The target is holo-[acyl-carrier-protein] synthase from unclassified Gammaproteobacteria.

Target sequence, possibly a single domain: MVIKGVGIDLVENKRIKRLYDTYGLKFASKILGTAELNEFNKSNDKIGYLSKRFASKEALSKAIGIGLYREGLSPKLIEITHNDNGKPYFKENAILKNVMKKYLVNSFSLSISDTSDYSTAVVISE

Starting antibody Fv, with its heavy (HC) and light (LC) chains each numbered sequentially: VH: EVQLVESGGGLVQPGGSLRLSCAASGFTFIESWMHWVRQAPGKGLEWVGAIDPKYGGTNYADSVKGRFTISADTSKNTAYLQMNSLRAEDTAVYYCARSIYLPAGFGFDYWGQGTLVTVSS VL: DIQMTQSPSSLSASVGDRVTITCRASQVIDDDLAWYQQKPGKAPKLLIYAADDLQSGVPSRFSGSGSGTDFTLTISSLQPEDFATYYCQQDYNELYTFGQGTKVEIK

Folding the sequences together gives this model.
Amino acid sequence: MVIKGVGIDLVENKRIKRLYDTYGLKFASKILGTAELNEFNKSNDKIGYLSKRFASKEALSKAIGIGLYREGLSPKLIEITHNDNGKPYFKENAILKNVMKKYLVNSFSLSISDTSDYSTAVVISE
Amino acid sequence: EVQLVESGGGLVQPGGSLRLSCAASGFTFIESWMHWVRQAPGKGLEWVGAIDPKYGGTNYADSVKGRFTISADTSKNTAYLQMNSLRAEDTAVYYCARSIYLPAGFGFDYWGQGTLVTVSS
Amino acid sequence: DIQMTQSPSSLSASVGDRVTITCRASQVIDDDLAWYQQKPGKAPKLLIYAADDLQSGVPSRFSGSGSGTDFTLTISSLQPEDFATYYCQQDYNELYTFGQGTKVEIK
Repeated sequence: MVIKGVGIDLVENKRIKRLYDTYGLKFASKILGTAELNEFNKSNDKIGYLSKRFASKEALSKAIGIGLYREGLSPKLIEITHNDNGKPYFKENAILKNVMKKYLVNSFSLSISDTSDYSTAVVISE
Repeated sequence: EVQLVESGGGLVQPGGSLRLSCAASGFTFIESWMHWVRQAPGKGLEWVGAIDPKYGGTNYADSVKGRFTISADTSKNTAYLQMNSLRAEDTAVYYCARSIYLPAGFGFDYWGQGTLVTVSS
Repeated sequence: DIQMTQSPSSLSASVGDRVTITCRASQVIDDDLAWYQQKPGKAPKLLIYAADDLQSGVPSRFSGSGSGTDFTLTISSLQPEDFATYYCQQDYNELYTFGQGTKVEIK
């Protein structure tokens, strides 16, 4: 109904690659929730997977107007899933619902796009 | 190579002000959190505060809230600690350190050499 | 506010001893615990991150363990260069609190 905020993030995939090459699965497990980590382990494009999730979770924090790790919003607690049509959305767990109530956000819309070099996400909060 | 160089320490009277600088090189500045950590003579480490240079968000320890301000200049790859209303208990070596921006949980992997701030009459 | 309590505050040990230092968090912090070594007049040096991962360049005689609230740093065979002060630190939230430190001294 009323747009509360818009968040956009652009991530260079090489940045994610440097972090993943340095820290391995520990890096991935700090970004990804359990279900996402299971998908990541099966993915043929691990850097692309991480980059898109990183950008999406950053965009979410911007759309709310707070930084990640504030209000309990650690990246691994913000899970992204897809509906039957493949549209990405944020799983509304208890932590995300509490933040949505506090900041008067009713819903999120998420769109993700990437190239070989970049990943971007946009989040609209309503 | 990663380097962090603090400067601006010195002797200052109680109630005075001082600004510290932390010049960073050898890494992408906006991909890191920059931290200030102090150590009073003969005492342990105390985290003072941090800045996210990319987003501009800051956090402070309760002991310095309202008196200290952290800022960053991304064009100079430099973080600053503005200290106001200084007290004797603020006497310490002040270190800057970095952590990766996200995710948390990887420690402070690079530290500067520290700069001494002495608050005394 | 997460408080970190180290034990002991100091200890005396000989070269070759096995040394154990503990750190307790006032709440669950998963494995977001780092250990630092500091020698007099020097900046702290990261030894271990994520409770049990050795930082690059740190000798294998250092190890970390634990999760949740209780963590341990172990030096399996103390060397002359290991006489220093050791700090734990939580990096679970935005406040990054340190333990009070443990001084390891030559006997």

All structures, and every judgment that an edit strengthens, weakens or preserves binding, are computed rather than measured.

## Mutant 1: CDR-H3 and CDR-L2

Effect on affinity, HC Ile100Asn + HC Pro103Ala + LC Asp52Ala: none expected. Residues without an HC or LC prefix are the target's, and the starting design is the current lead. HC Ile100 packs against the helical residues Leu19 and Tyr23, whereas Asn only grazes Leu19. HC Pro103 gives up Phe27, Lys30 and Ile31, and LC Asp52 loses its salt bridge to Lys26. The contacts do not explain why these losses are tolerated. The edits are not kept.

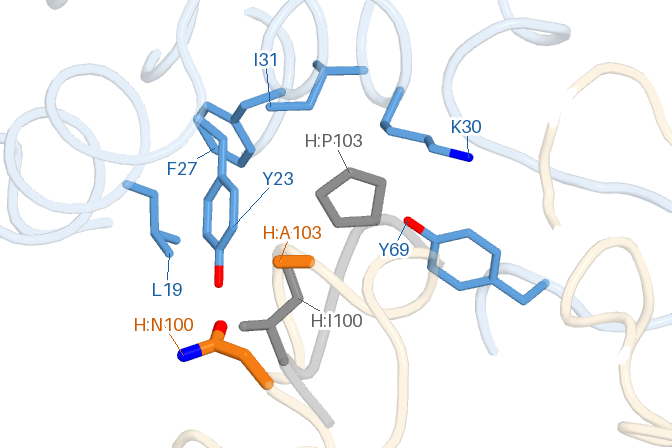
HC Pro103Ala and HC Ile100Asn near Leu19, Tyr23, Phe27, Lys30 and Ile31, with old side chains gray, new ones orange and target residues blue. Each close-up shows one of several predicted models, with close polar atoms joined by dashes; the discussion ignores those that don't recur across predictions.

## Mutant 2: CDR-H1, CDR-H3 and CDR-L3

The predicted effect of HC Glu31Arg + HC Ala104Pro + LC Tyr92Asp on binding is neutral. HC Glu31 forms salt bridges with Arg15 and Arg18; Arg keeps the packing on Arg15 but puts like charges together. HC Pro104 still lies against Tyr69, with a backbone hydrogen bond to Lys30 replacing the one to Tyr69. LC Tyr92 has only a glancing contact to lose. Gains may offset losses, and the current lead stands.

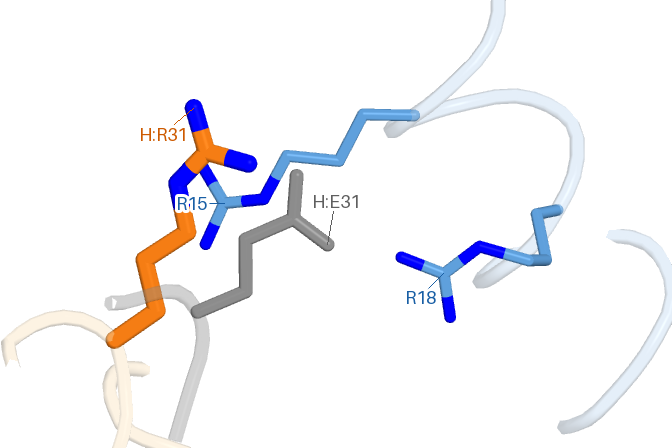
HC Glu31Arg beside target Arg15 and Arg18.

## Mutant 3: HC position 104

HC Ala104Leu is likely an improvement. Both residues pack against Tyr69, in a target loop, although Leu lacks Ala's backbone hydrogen bond in this model. Nearby, HC Leu102 gains Phe27 and Ile31 while losing Leu68, and HC Pro103 trades Phe27 for Tyr69. The larger aliphatic side chain probably covers the tyrosine ring better and helps seat CDR-H3. This mutant becomes the current lead.

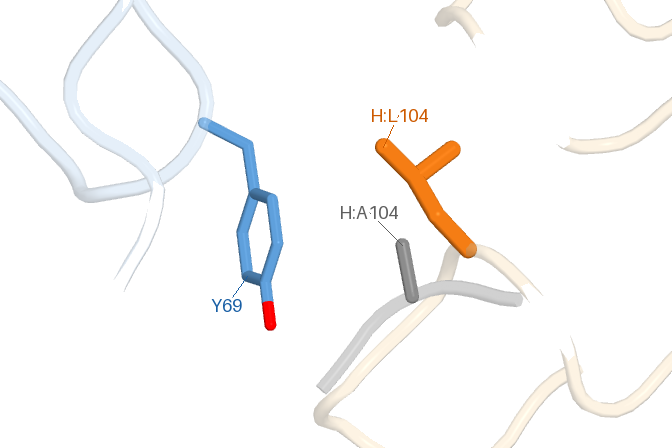
HC Ala104Leu beside target Tyr69.

## Mutant 4: HC positions 106 and 109

Binding after HC Phe106Ile + HC Asp109Glu is predicted to be weaker. The HC Phe106 ring spans Tyr23, Lys26, Phe27 and Lys30 along a helix face, while Ile reaches only Tyr23. HC Asp109 merely brushes Tyr23, and Glu makes no lasting contact. Loss of the ring is the likelier cause, though this pair cannot establish it. Neither edit is kept.

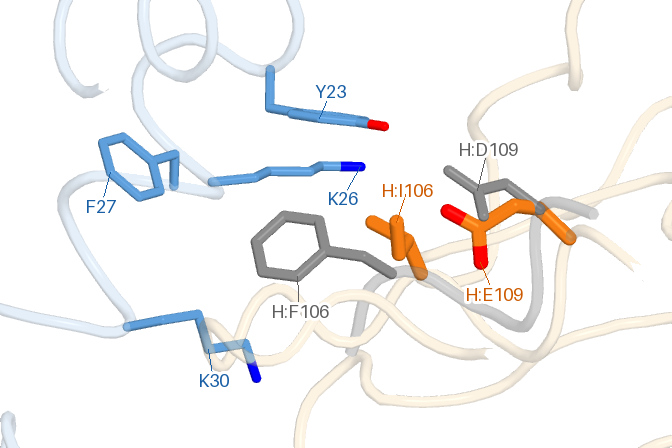
HC Phe106Ile and HC Asp109Glu with target Tyr23, Lys26, Phe27 and Lys30.

## Mutant 5: HC positions 100 and 105

Expected effect on affinity, HC Ile100Asp + HC Gly105Asp: detrimental. HC Asp100 gives up Ile's packing on Leu19 but gains a salt bridge to Arg18 and a hydrogen bond to Tyr23. HC Asp105 pairs with Lys30, which Gly hardly touches. The new bonds may not repay the cost of stripping water from the carboxylates, or the loop may need glycine's flexibility. The current lead stays.

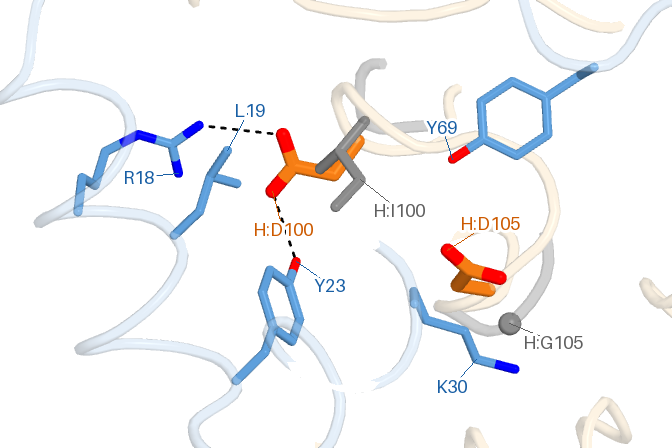
HC Ile100Asp and HC Gly105Asp near target Arg18, Leu19, Tyr23 and Lys30.

## Mutant 6: CDR-H2 and CDR-L2

The computed effect of HC Pro53Leu + LC Asp53Thr on binding is positive. HC position 53 has no stable target contact before or after, and LC Thr53 drops Asp's packing and salt bridge with Lys26. Elsewhere, HC Trp33 gains Tyr69 and HC Ile100 loses Leu19. These contacts do not account for the gain, which could come from a change in loop conformation. Both edits pass into the current lead.

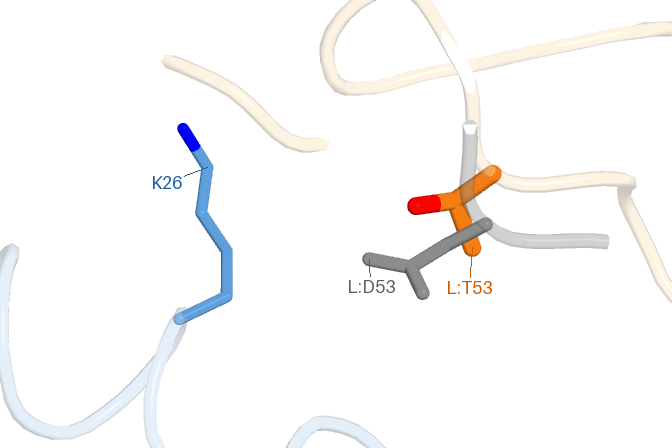
LC Asp53Thr beside target Lys26.

## Mutant 7: Charges in three CDRs

HC Lys54Glu + HC Tyr101Lys + LC Gln55Glu is likely an improvement. HC Tyr101 packs on Phe54 and hydrogen-bonds to Glu58; Lys replaces these contacts with a salt bridge to Glu58. HC position 54 exchanges one like-charge neighbor, Arg15, for another, Asp9, and LC position 55 stays off the target. HC Leu102 also regains Glu58 and Leu68. Pairing a charge with Glu58 is a plausible source of the gain, but it is not tested alone. All three edits join the current lead.

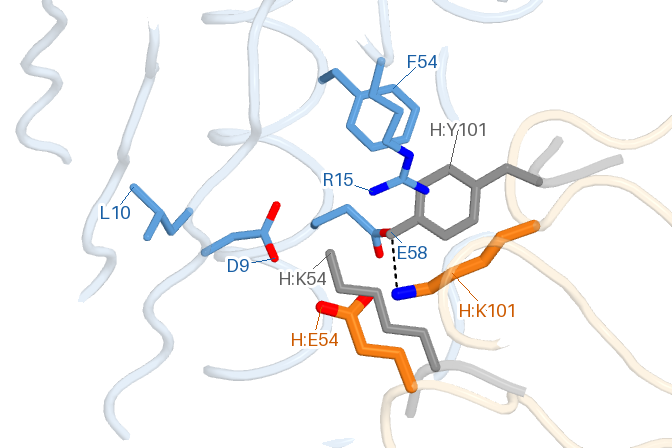
HC Tyr101Lys and HC Lys54Glu with target Asp9, Arg15, Phe54 and Glu58.

## Mutant 8: HC positions 103 and 105

Modelled binding after HC Pro103Leu + HC Gly105Leu is much weaker. HC Pro103 sits against Phe27, Lys30 and Ile31, whereas Leu shifts toward Leu19 and Tyr23, keeping only Phe27. HC Leu105 packs on Lys30. Meanwhile HC Leu102 leaves Ile31, Glu58 and Leu68 for Arg15 and Leu19. Replacing both proline and glycine with bulkier residues probably reshapes the loop tip. The edits are dropped.

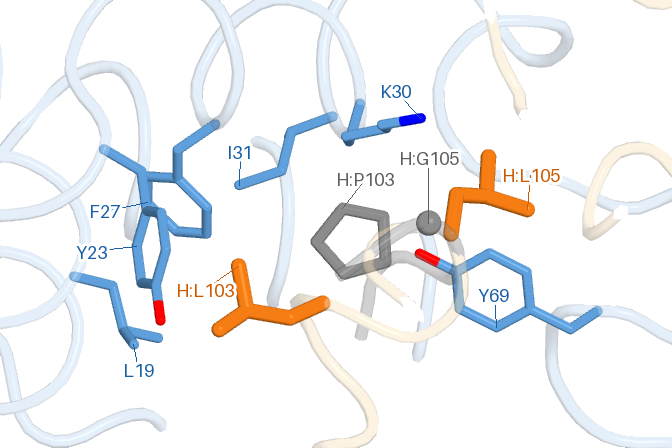
HC Pro103Leu and HC Gly105Leu near target Leu19, Tyr23, Phe27, Lys30 and Ile31.

## Mutant 9: HC positions 59 and 104

Predicted effect on affinity, HC Asn59Lys + HC Leu104Arg: strongly detrimental. HC Lys59 loses Asn's faint contact with Arg70. In the current lead HC Leu104 both packs on Tyr69 and hydrogen-bonds to it through the backbone, and Arg does the same. However, HC Leu102 loses Ile31 and LC Glu94 loses Tyr69. Added positive charge may be unwelcome near Arg70 and Lys30. Neither edit is carried forward.

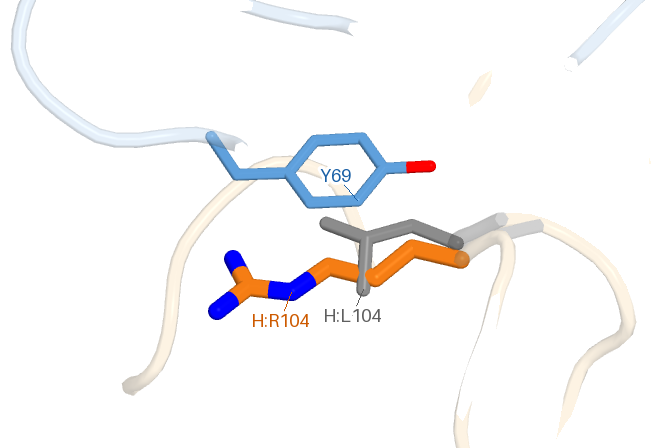
HC Leu104Arg beside target Tyr69.

## Mutant 10: HC position 104

The modelled effect of HC Leu104Ala on binding is strongly negative. Ala retains the packing and backbone hydrogen bond with Tyr69, but HC Ile100 loses Leu19, HC Leu102 loses Ile31, and LC Glu94 loses its salt bridge to Arg70. This reversal agrees with mutant 3 and suggests that Leu's bulk supports the surrounding interface. The current lead keeps HC Leu104.

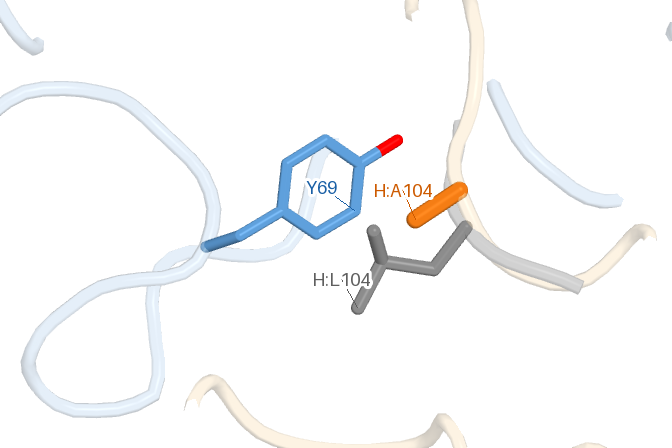
HC Leu104Ala beside target Tyr69.

## Mutant 11: CDR-H3 and CDR-L1

HC Leu102Ser + LC Asp32Glu is likely a major setback. HC Leu102 nestles among Ile31, Phe54, Glu58, Leu68 and Tyr69, and LC Asp32 forms a salt bridge with Lys30. The mutant cannot be placed reliably on the target, so its contacts are unknown. A small polar serine would leave a largely hydrophobic pocket unfilled, which seems more serious than lengthening an acid, but the edits are not separated. Both are discarded.

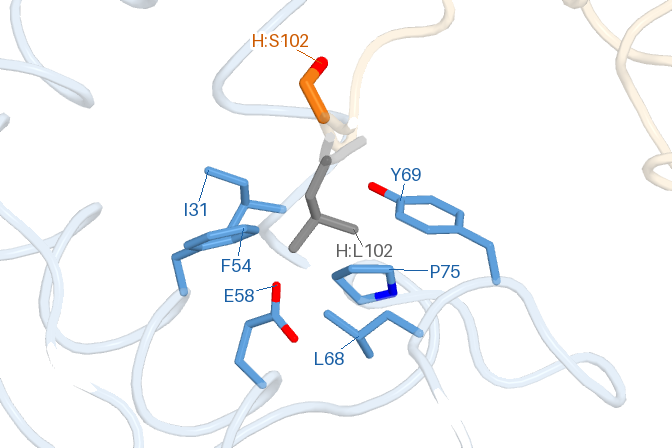
HC Leu102Ser with target Ile31, Phe54, Glu58, Leu68 and Tyr69.

## Mutant 12: CDR-H1 and CDR-H3

Binding after HC Glu31Ser + HC Leu102Ile + HC Pro103Leu is expected to be far weaker. HC Ser31 forfeits the salt bridges to Arg15 and Arg18. HC Ile102 keeps Ile31 and Phe54 but trades Glu58, Leu68 and Tyr69 for Leu19 and Phe27. HC Leu103 again moves toward Leu19 and Tyr23. The antibody shifts on the target, and HC Ile100 loses its packing. The resemblance to mutant 8 casts suspicion on HC Leu103 without isolating it. The current lead stands.

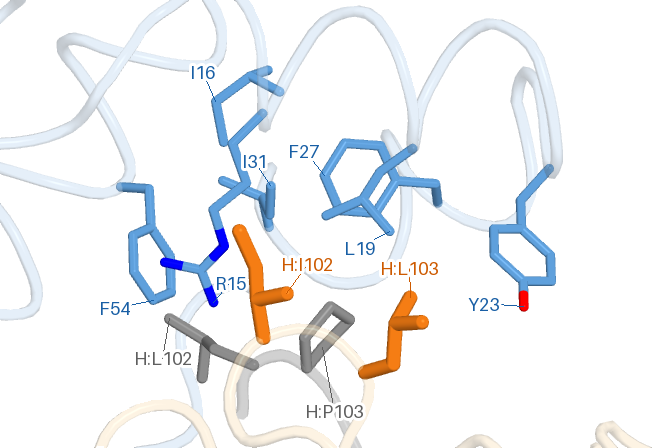
HC Leu102Ile and HC Pro103Leu near target Leu19, Tyr23, Phe27, Ile31 and Phe54.

## Mutant 13: HC position 102

Effect on affinity, HC Leu102Phe: none expected. Phe keeps Leu's contacts with Ile31, Phe54, Glu58, Leu68 and Tyr69, and also reaches Pro75. The pocket appears to have room for an aromatic ring, but the extra reach brings no clear predicted benefit. The current lead retains Leu.

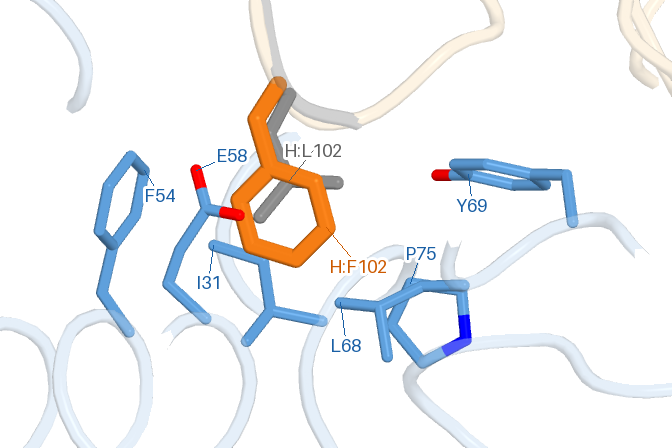
HC Leu102Phe with target Ile31, Phe54, Glu58, Leu68, Tyr69 and Pro75.

## Mutant 14: HC position 106

The predicted effect of HC Phe106Ile on binding is strongly negative. As in mutant 4, Ile holds Tyr23 but loses Lys26, Phe27 and Lys30, and here HC Leu102 and HC Pro103 both lose Ile31. This edit is therefore costly on its own. A short, branched side chain presumably cannot cover the aromatic rings and lysine stems as a flat ring does. HC Phe106 stays.

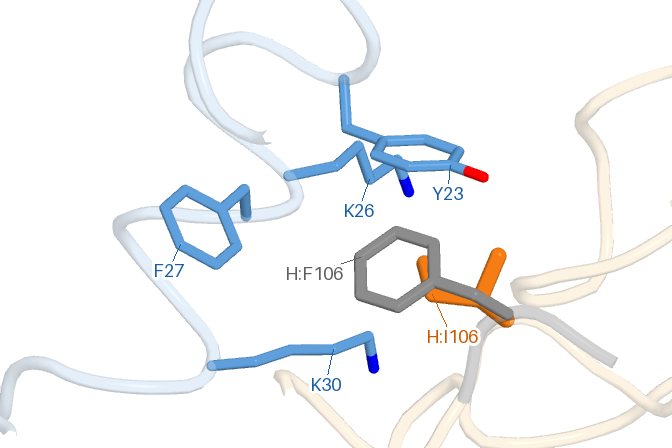
HC Phe106Ile with target Tyr23, Lys26, Phe27 and Lys30.

## Mutant 15: CDR-H2 and CDR-L1

HC Asn59Pro + LC Asp31Trp is likely a large setback. LC Asp31 forms salt bridges with Lys26 and Lys30; Trp packs against both but cannot balance their charge. HC position 59 only skims Arg70 either way, although proline could distort the binder's backbone. Lost charge pairing is a reasonable but unproven explanation. The current lead is unchanged.

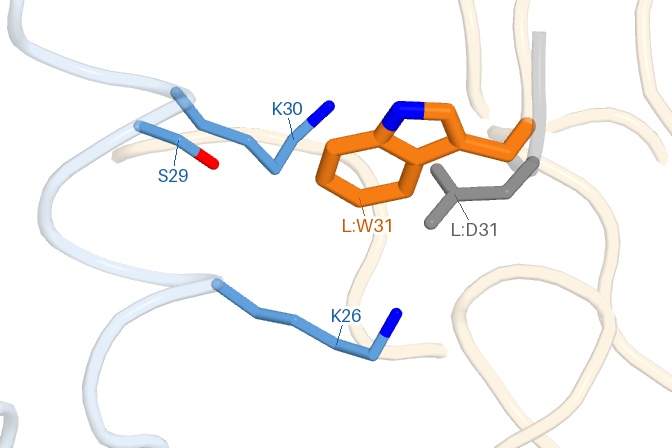
LC Asp31Trp beside target Lys26 and Lys30.

## Mutant 16: CDR-H2, CDR-L1 and CDR-L3

Computed binding after HC Thr58Trp + LC Asp30Trp + LC Glu94Ser is much weaker. LC Trp30 replaces a salt bridge to Lys76 with packing. LC Ser94 gives up Glu's packing on Tyr69 and its salt bridge to Arg70. HC Trp58, like Thr, scarcely meets Arg70. HC Lys101 also loses Glu58. Removing acids from this basic surface probably contributes, even though LC Asp32 picks up Lys76. None of the edits is kept.

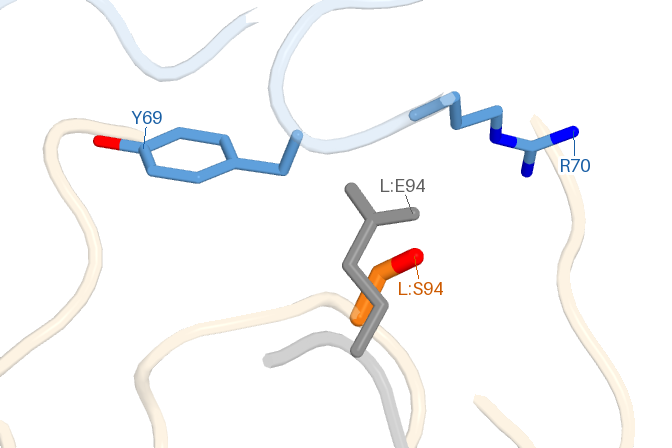
LC Glu94Ser beside target Tyr69 and Arg70.

## Mutant 17: HC positions 105 and 106

Expected effect on affinity, HC Gly105Ser + HC Phe106Tyr: strongly detrimental. HC Ser105 packs on Lys30 where Gly makes little contact. HC Tyr106 keeps Tyr23 and Phe27 but loses Phe's hold on Lys26 and Lys30, and HC Leu102 slips from Glu58 and Leu68. Either the added hydroxyl at HC position 106 or the loss of glycine could disturb the loop. The current lead stands.

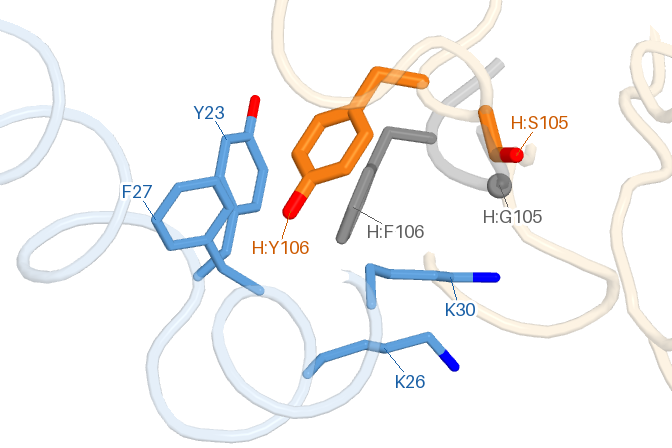
HC Phe106Tyr and HC Gly105Ser with target Tyr23, Lys26, Phe27 and Lys30.

## What the predictions favor

The best design is mutant 7, carrying HC Pro53Leu + HC Lys54Glu + HC Tyr101Lys + HC Ala104Leu + LC Asp53Thr + LC Gln55Glu. It is predicted to bind far better than the starting design, with a confidently modelled interface.

Final sequence: VH: EVQLVESGGGLVQPGGSLRLSCAASGFTFIESWMHWVRQAPGKGLEWVGAIDLEYGGTNYADSVKGRFTISADTSKNTAYLQMNSLRAEDTAVYYCARSIKLPLGFGFDYWGQGTLVTVSS VL: DIQMTQSPSSLSASVGDRVTITCRASQVIDDDLAWYQQKPGKAPKLLIYAADTLESGVPSRFSGSGSGTDFTLTISSLQPEDFATYYCQQDYNELYTFGQGTKVEIK

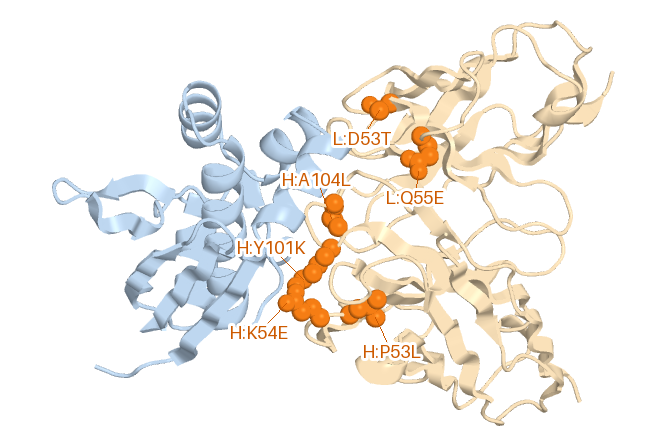
The whole final complex, with the target pale blue, the binder pale orange and side chains that differ from the start as orange spheres.

The predictions favor a hydrophobic CDR-H3 at the center of the interface. Single edits give the firmest evidence: Leu rather than Ala at HC position 104 against Tyr69, Phe rather than Ile at HC position 106 across Tyr23, Lys26, Phe27 and Lys30, and either Leu or Phe at HC position 102 in the pocket by Ile31 and Phe54. HC Ile100 adds packing on Leu19 and Tyr23.

Around this core, the favored design matches the target's charges. HC Lys101 meets Glu58, LC Asp30, LC Asp31 and LC Asp32 face Lys76, Lys26 and Lys30, and LC Glu94 pairs with Arg70. Support for these comes only from combined edits. Some acids appear dispensable, since mutants lacking LC Asp52, LC Asp53 or HC Glu31 can hold level or improve.

The predictions argue against shrinking the hydrophobic anchors, replacing the CDR-L1 acids with tryptophan, or adding positive charge near Tyr69 and Arg70. They also favor leaving the loop tip compact: every mutant with Leu at HC position 103 or a replacement for HC Gly105 fares worse, although always with other edits present. New contacts there do not appear to make up for a poorer fit of the loop.